# Editing a minibinder against a cyanovirin-N domain protein

The target was the Cyanovirin-N domain-containing protein from Exidia glandulosa HHB12029.

Target sequence: MRIIIFMLLATGATAGSFLDNCEQTSLSLQGSTLSALCTSDNKTATIDLNDCVYNSDSYLTCGRQTAYTDTCWGCWLPDDGTLRCQCLDTAHNQVWSQSVSLDSCLIYVNGGLAC

Starting binder sequence: SPELRAKVKEAQRENPEDENYVSFLQMLADKGGDSPGLPPALFARQKKIFTEKYKDSPLFQEILRLAEQQ

All structures and changes in binding described here were predicted by computation, and none was measured.

## Design 1: R13M + P36Y

In the starting binder, the first parent sequence, R13 hydrogen-bonded to the backbone of target T25 and formed a salt bridge with target D79, while P36 only grazed target T69. R13M + P36Y was predicted to be strongly deleterious. No reliable model of the complex emerged. Methionine can replace neither polar contact of arginine, a plausible cause, although the loop edit may have contributed.

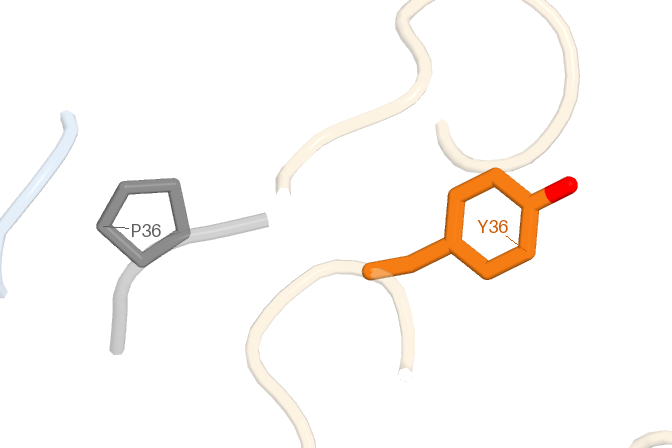
P36Y, overlaid on the parent's pose, with the old side chain gray and the new one orange; target residues, blue when shown, are too distant to appear. The close-ups each come from a single predicted structure, whose polar contacts are dashed; the description keeps to bonds found in a majority of the models.

## Design 2: S23W + L38E

Binder S23 hydrogen-bonded to the target's G74 backbone and Q86, packing against both and against W96; binder L38 rested on target W73. S23W + L38E scored far below the parent sequence and could not be placed with confidence. Tryptophan probably overcrowded the serine's site, and a carboxylate is a poor partner for an aromatic face.

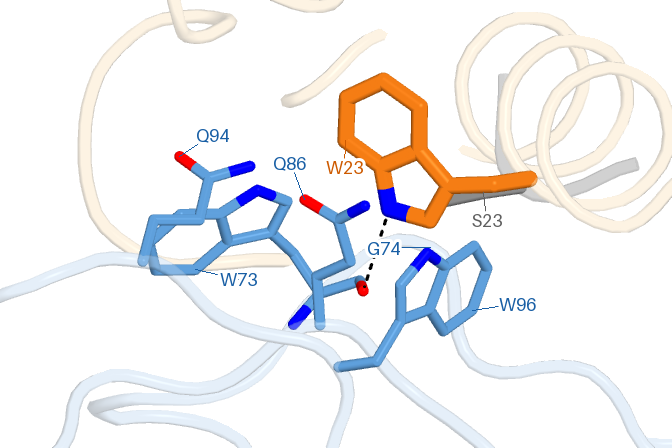
S23W among target W73, G74, Q86, Q94 and W96.

## Design 3: E10A + V22P

E10, in the binder's first helix, had no lasting target contact, whereas V22, in the second, packed against target W76. E10A + V22P gave a predicted gain and became the parent sequence.

Proline kept the W76 contact. Binder Q26 exchanged packing on target G74 for W76, and binder N20 gained packing on target W96. Proline is often tolerated near the start of a helix, and its ring pairs well with tryptophan, but its effect was not separated from that of E10A.

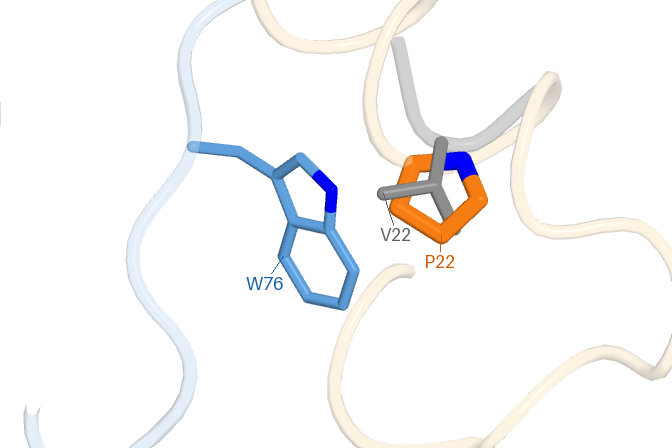
V22P beside target W76.

## Design 4: E14A + D34E

Neither E14, in the binder's first helix, nor D34, in a loop, steadily touched the target. E14A + D34E was predicted to be beneficial, and both edits were carried into the parent sequence.

The new residues also made no steady contact. Elsewhere, binder N20 left target W96 to hydrogen-bond with S97, binder S23 and Q26 gained packing on target Q86 and G74 respectively, and binder K9 lost its salt bridge to target D79. These indirect changes did not clearly explain the gain.

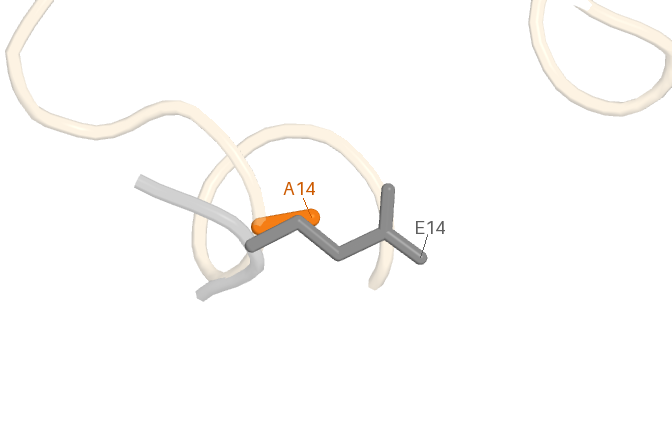
E14A, with no target residue near enough to be drawn.

## Design 5: R13H + Q26T

Binder R13 linked target T25 and D79, and Q26, in the binder's second helix, lay across target G74, C75 and W76. R13H + Q26T produced a large predicted loss.

Histidine packed on target W76 but kept neither polar link. Threonine retained target G74 and C75, adding a hydrogen bond to the C75 backbone, but lost W76. Both shorter side chains seemed to lack the necessary reach, and histidine is also mostly uncharged.

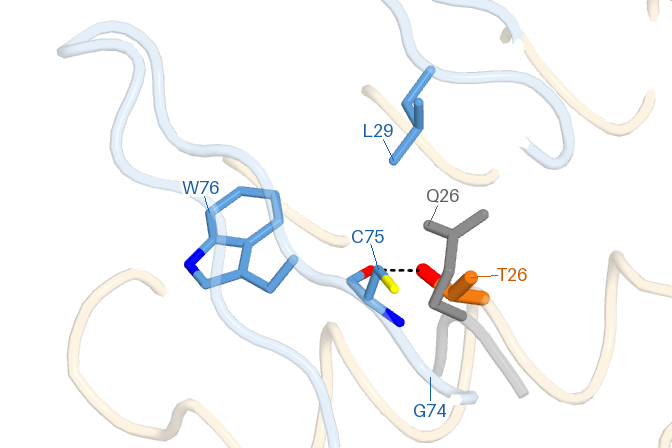
Q26T with target L29, G74, C75 and W76.

## Design 6: R5E + K9G

Along the binder's first helix, R5 packed against target Q30 and K9 hydrogen-bonded to the backbone of target L27 and L77. R5E + K9G was predicted to be highly deleterious, leaving no convincing bound arrangement. Glycine removes the lysine's donor group and tends to destabilize helices, while glutamate reverses a charge. Either edit could have been responsible.

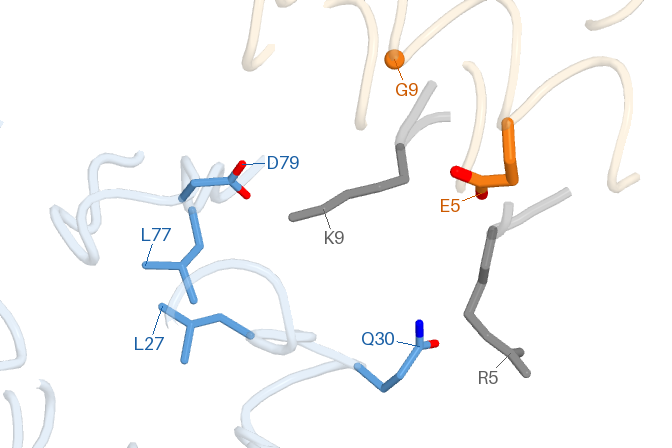
R5E + K9G with target L27, Q30, L77 and D79.

## Design 7: P22V + Q26F

Binder P22 and Q26 both leaned on target W76, with the glutamine also covering target G74 and C75. P22V + Q26F scored far below the parent sequence. Its position on the target was uncertain. Because valine had been compatible with the starting interface, the bulky, nonpolar phenylalanine was the likelier main cause.

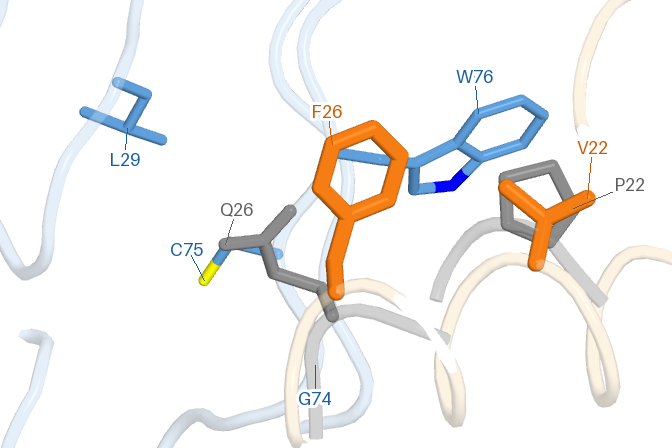
P22V + Q26F near target L29, G74, C75 and W76.

## Design 8: V8I + Q26N

Binder V8, in the first helix, had no regular target partner, while Q26 spanned target G74 to W76. V8I + Q26N resulted in a predicted loss.

Isoleucine found no partner either. Asparagine hydrogen-bonded to the target's C75 backbone but packed only on G74. Binder R5 lost target Q30, and binder K9 its bond to target L77. As with threonine, a new backbone bond apparently did not repay reduced packing, though V8I may also have disturbed the first helix.

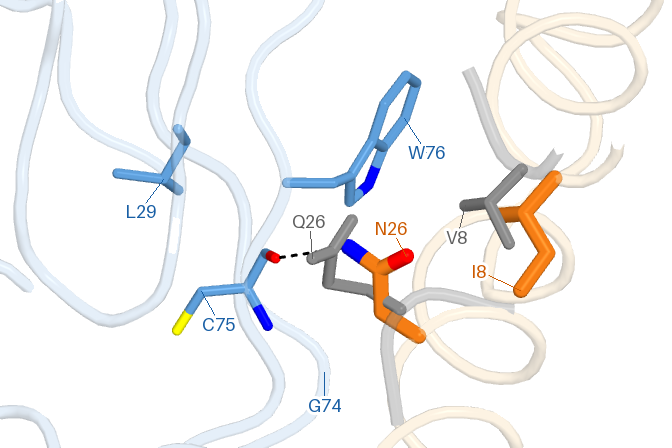
V8I + Q26N, shown with target L29, G74, C75 and W76.

## Design 9: E19D + Q26H

The binder's loop residue E19 packed and hydrogen-bonded with target S97, and Q26 contacted target G74, C75 and W76. E19D + Q26H was predicted to be deleterious.

Aspartate traded target S97 for W76 and a salt bridge with R84. Histidine kept target G74 and W76 but missed C75, and the first helix again lost target Q30 and L77. The added ion pair seemingly could not offset these scattered losses.

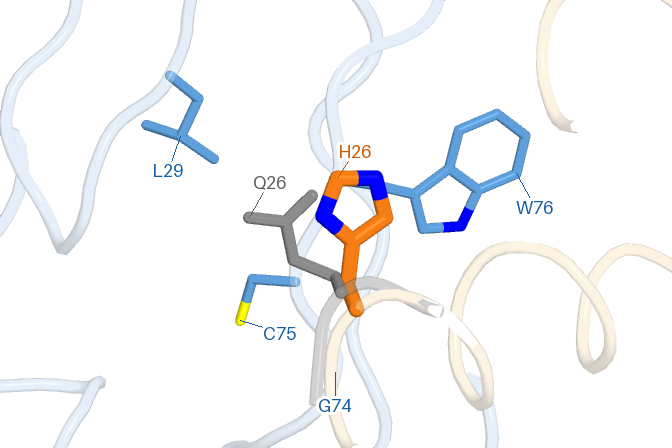
Q26H alongside target L29, G74, C75 and W76.

## Design 10: R5L + P22N

Binder R5 lay against target Q30, and binder P22 against target W76. R5L + P22N scored below the parent sequence.

Leucine merely brushed target S28, L29 and Q30. Asparagine still met target W76, but its neighbours in the second helix lost contacts with target S97, Q86 and G74. Leucine's shorter reach or an altered seating of that helix could account for the result.

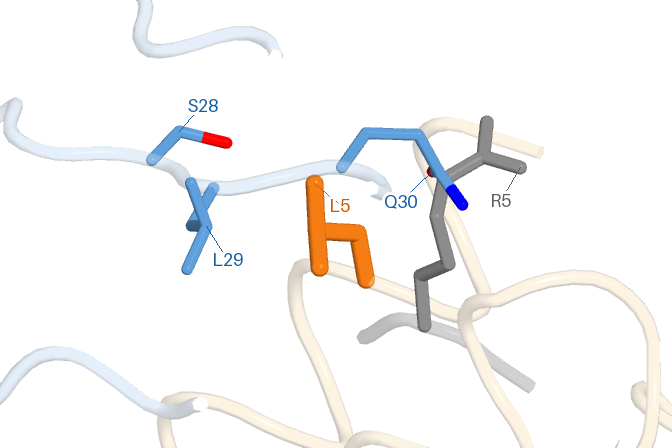
R5L near target S28, L29 and Q30.

## Design 11: P22L + G37A

Binder P22 packed on target W76, while the binder's loop residue G37 made only glancing contact with target W73. A large predicted loss followed from P22L + G37A. No dependable complex was available to explain it. Leucine may have been too large for the proline's site, or the loop may have needed a backbone conformation that favors glycine.

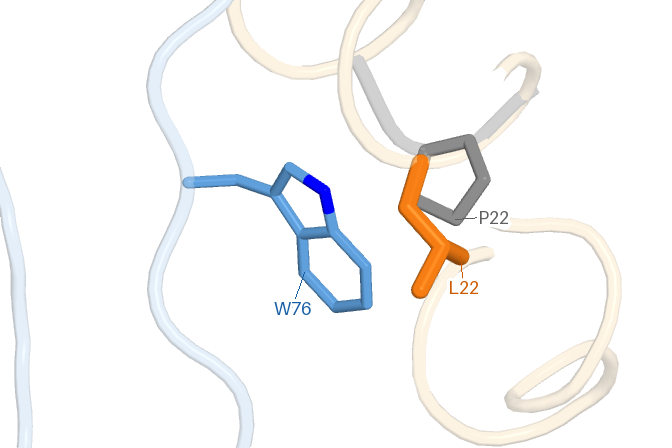
P22L, superimposed on the parent's pose, beside target W76.

## Design 12: R13L + P39L

Binder R13 held target T25 and D79, and P39, in the binder's loop, sat against target W73. R13L + P39L was predicted to be strongly deleterious.

The binder shifted on the target. Its L13 packed on target W76 without the arginine's polar contacts, and its L39 had no steady partner. Binder K9 regained a salt bridge to target D79, apparently too little to compensate for disruption at two sites.

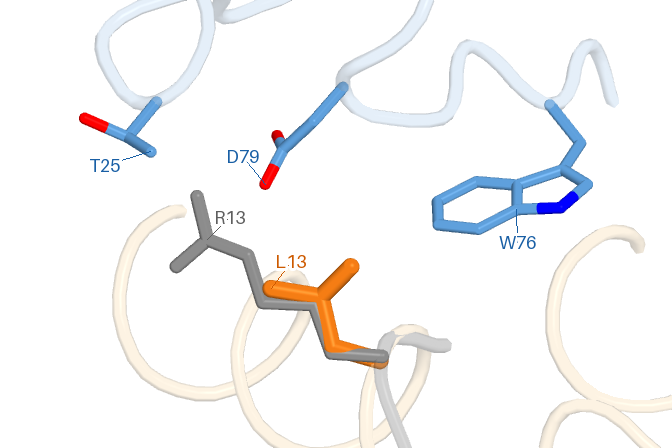
R13L with target T25, W76 and D79.

## Design 13: P22S + Q26N

Binder P22 touched target W76, and binder Q26 the target stretch from G74 to W76. P22S + Q26N scored far below the parent sequence, with no trustworthy binding pose. The loss exceeded that of design 8, which also contained Q26N. This suggested an added cost from replacing the proline ring with a small polar group, although the two designs also differed at position 8.

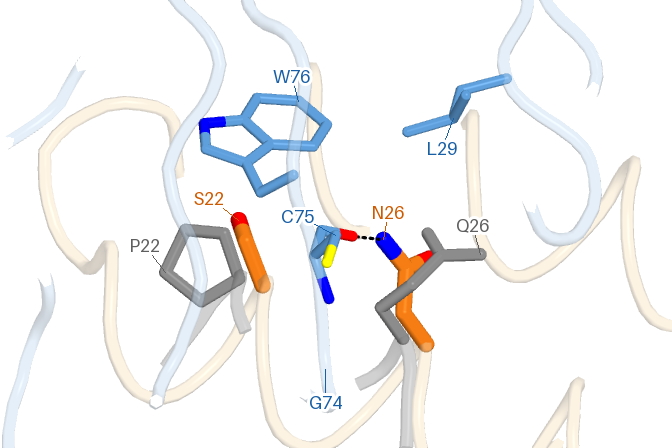
P22S + Q26N with target L29, G74, C75 and W76.

## Design 14: S23E + L38I

Binder S23 packed and hydrogen-bonded with target G74 and Q86, and binder L38 contacted target W73. S23E + L38I brought a predicted loss.

Isoleucine preserved the W73 contact. Glutamate packed broadly, hydrogen-bonded to target W76 and formed a salt bridge with target R84, but the serine's hydrogen bonds disappeared. So did the contacts of binder R5 and K9, suggesting that the larger side chain was accommodated at the first helix's expense.

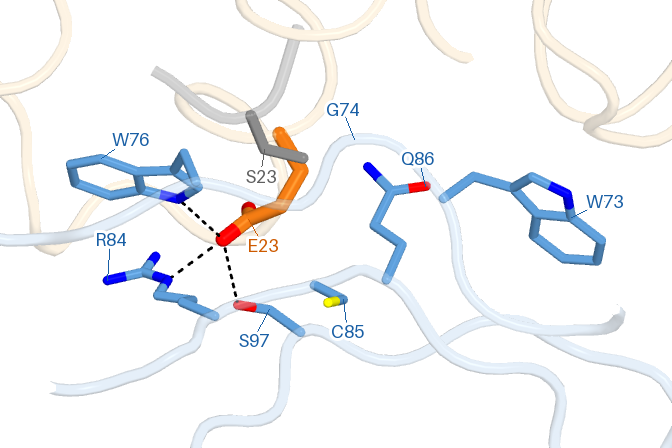
S23E among target W73, G74, W76, R84, C85, Q86 and S97.

## Design 15: Q26N + Q46L

Binder Q26 covered target G74 to W76, and Q46, in the binder's third helix, hydrogen-bonded to target Q86. Q26N + Q46L was predicted to be highly deleterious. The complex could not be modelled confidently. A leucine side chain cannot make that hydrogen bond, which may explain why this pairing fared worse than V8I + Q26N.

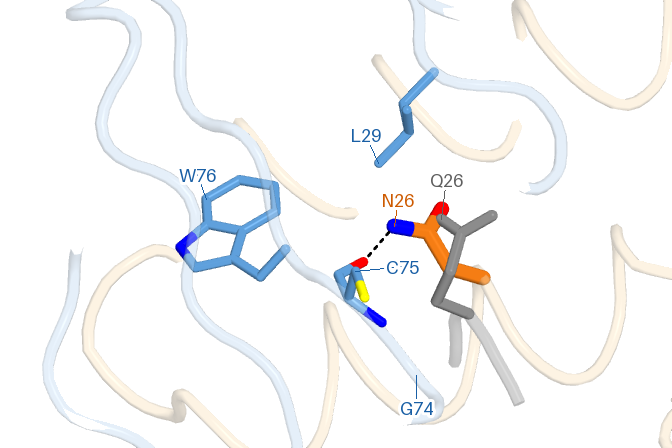
Q26N near target L29, G74, C75 and W76.

## Design 16: L38N + Q46H

Binder L38 supplied a nonpolar contact to target W73, and binder Q46 a hydrogen bond to target Q86. For L38N + Q46H, the predicted loss was large.

Asparagine scarcely reached W73, histidine made no lasting contact, and binder S23 also let go of Q86. Weakened aromatic packing and the broken bonds around Q86 probably both mattered.

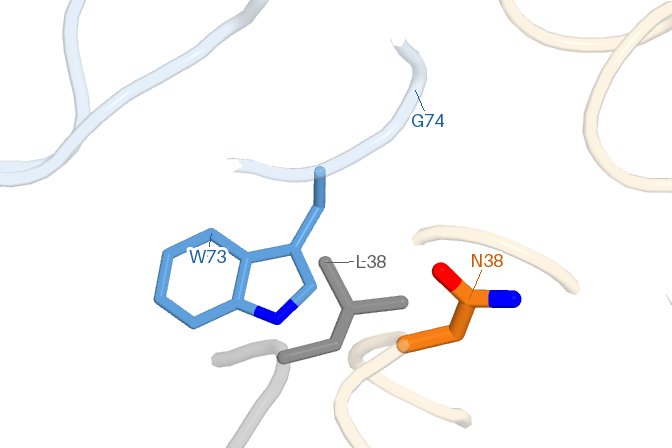
L38N beside target W73 and G74.

## Design 17: K9M + N20R

Binder K9 donated hydrogen bonds to the backbone of target L27 and L77, and binder N20 bonded to target S97. K9M + N20R scored far below the parent sequence.

Methionine had no steady target contact, while arginine abandoned S97 to hydrogen-bond with target Q86 and pack on W96. Together with design 6, this pointed to a role for the lysine's amino group, though neither design changed it alone.

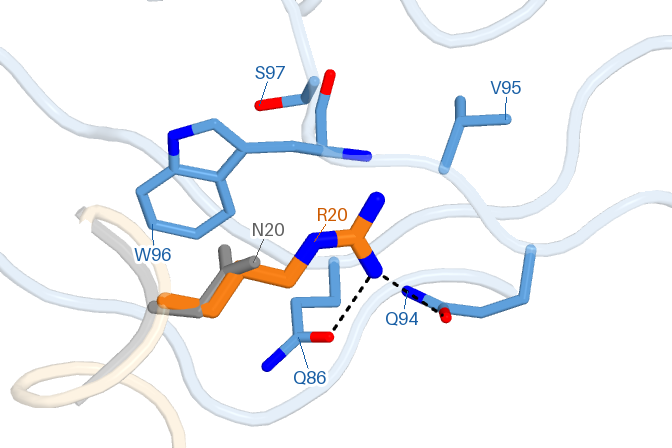
N20R with target Q86, Q94, V95, W96 and S97.

## The best design and what the predictions favor

Design 4 was the best overall. It carried E10A + E14A + V22P + D34E, scored far above the starting binder and had a confidently predicted interface.

Its sequence: SPELRAKVKAAQRANPEDENYPSFLQMLADKGGESPGLPPALFARQKKIFTEKYKDSPLFQEILRLAEQQ

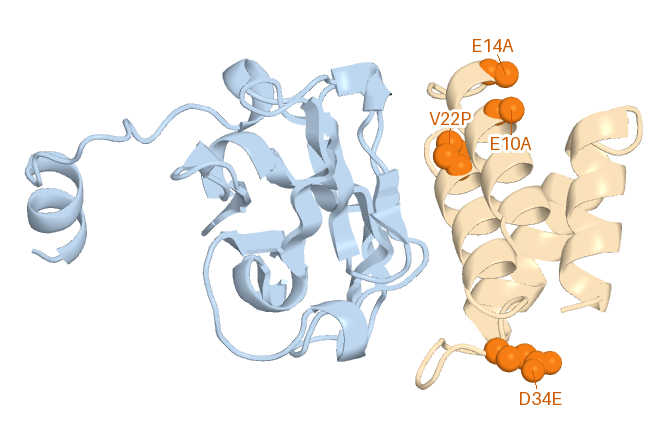
The whole final complex, with the target pale blue, the binder pale orange and side chains that differ from the start as orange spheres.

Because edits came in pairs, preferences at single positions remain inferences. The predictions favor nonpolar packing on two target tryptophans: binder P22 against W76, and binder L38 and P39 against W73. Between these, they favor a small hydrogen-bonding serine at binder position 23, serving target G74 and Q86, and a glutamine at 26 that spans target G74 to W76. Around this centre they favor long, positively charged donors, with binder K9 reaching the target's L27 and L77 backbone and binder R13 reaching target T25 and D79. Binder R5 on target Q30, binder E19 and N20 on target S97, and binder Q46 on target Q86 provide further support.

The predictions argue against uncharged residues at binder positions 9 and 13, bulk at 23, shorter or aromatic side chains at 26, and polar ones at 38. They also caution against trading established contacts for new ones, since several designs gained a hydrogen bond or salt bridge and still scored below the parent sequence.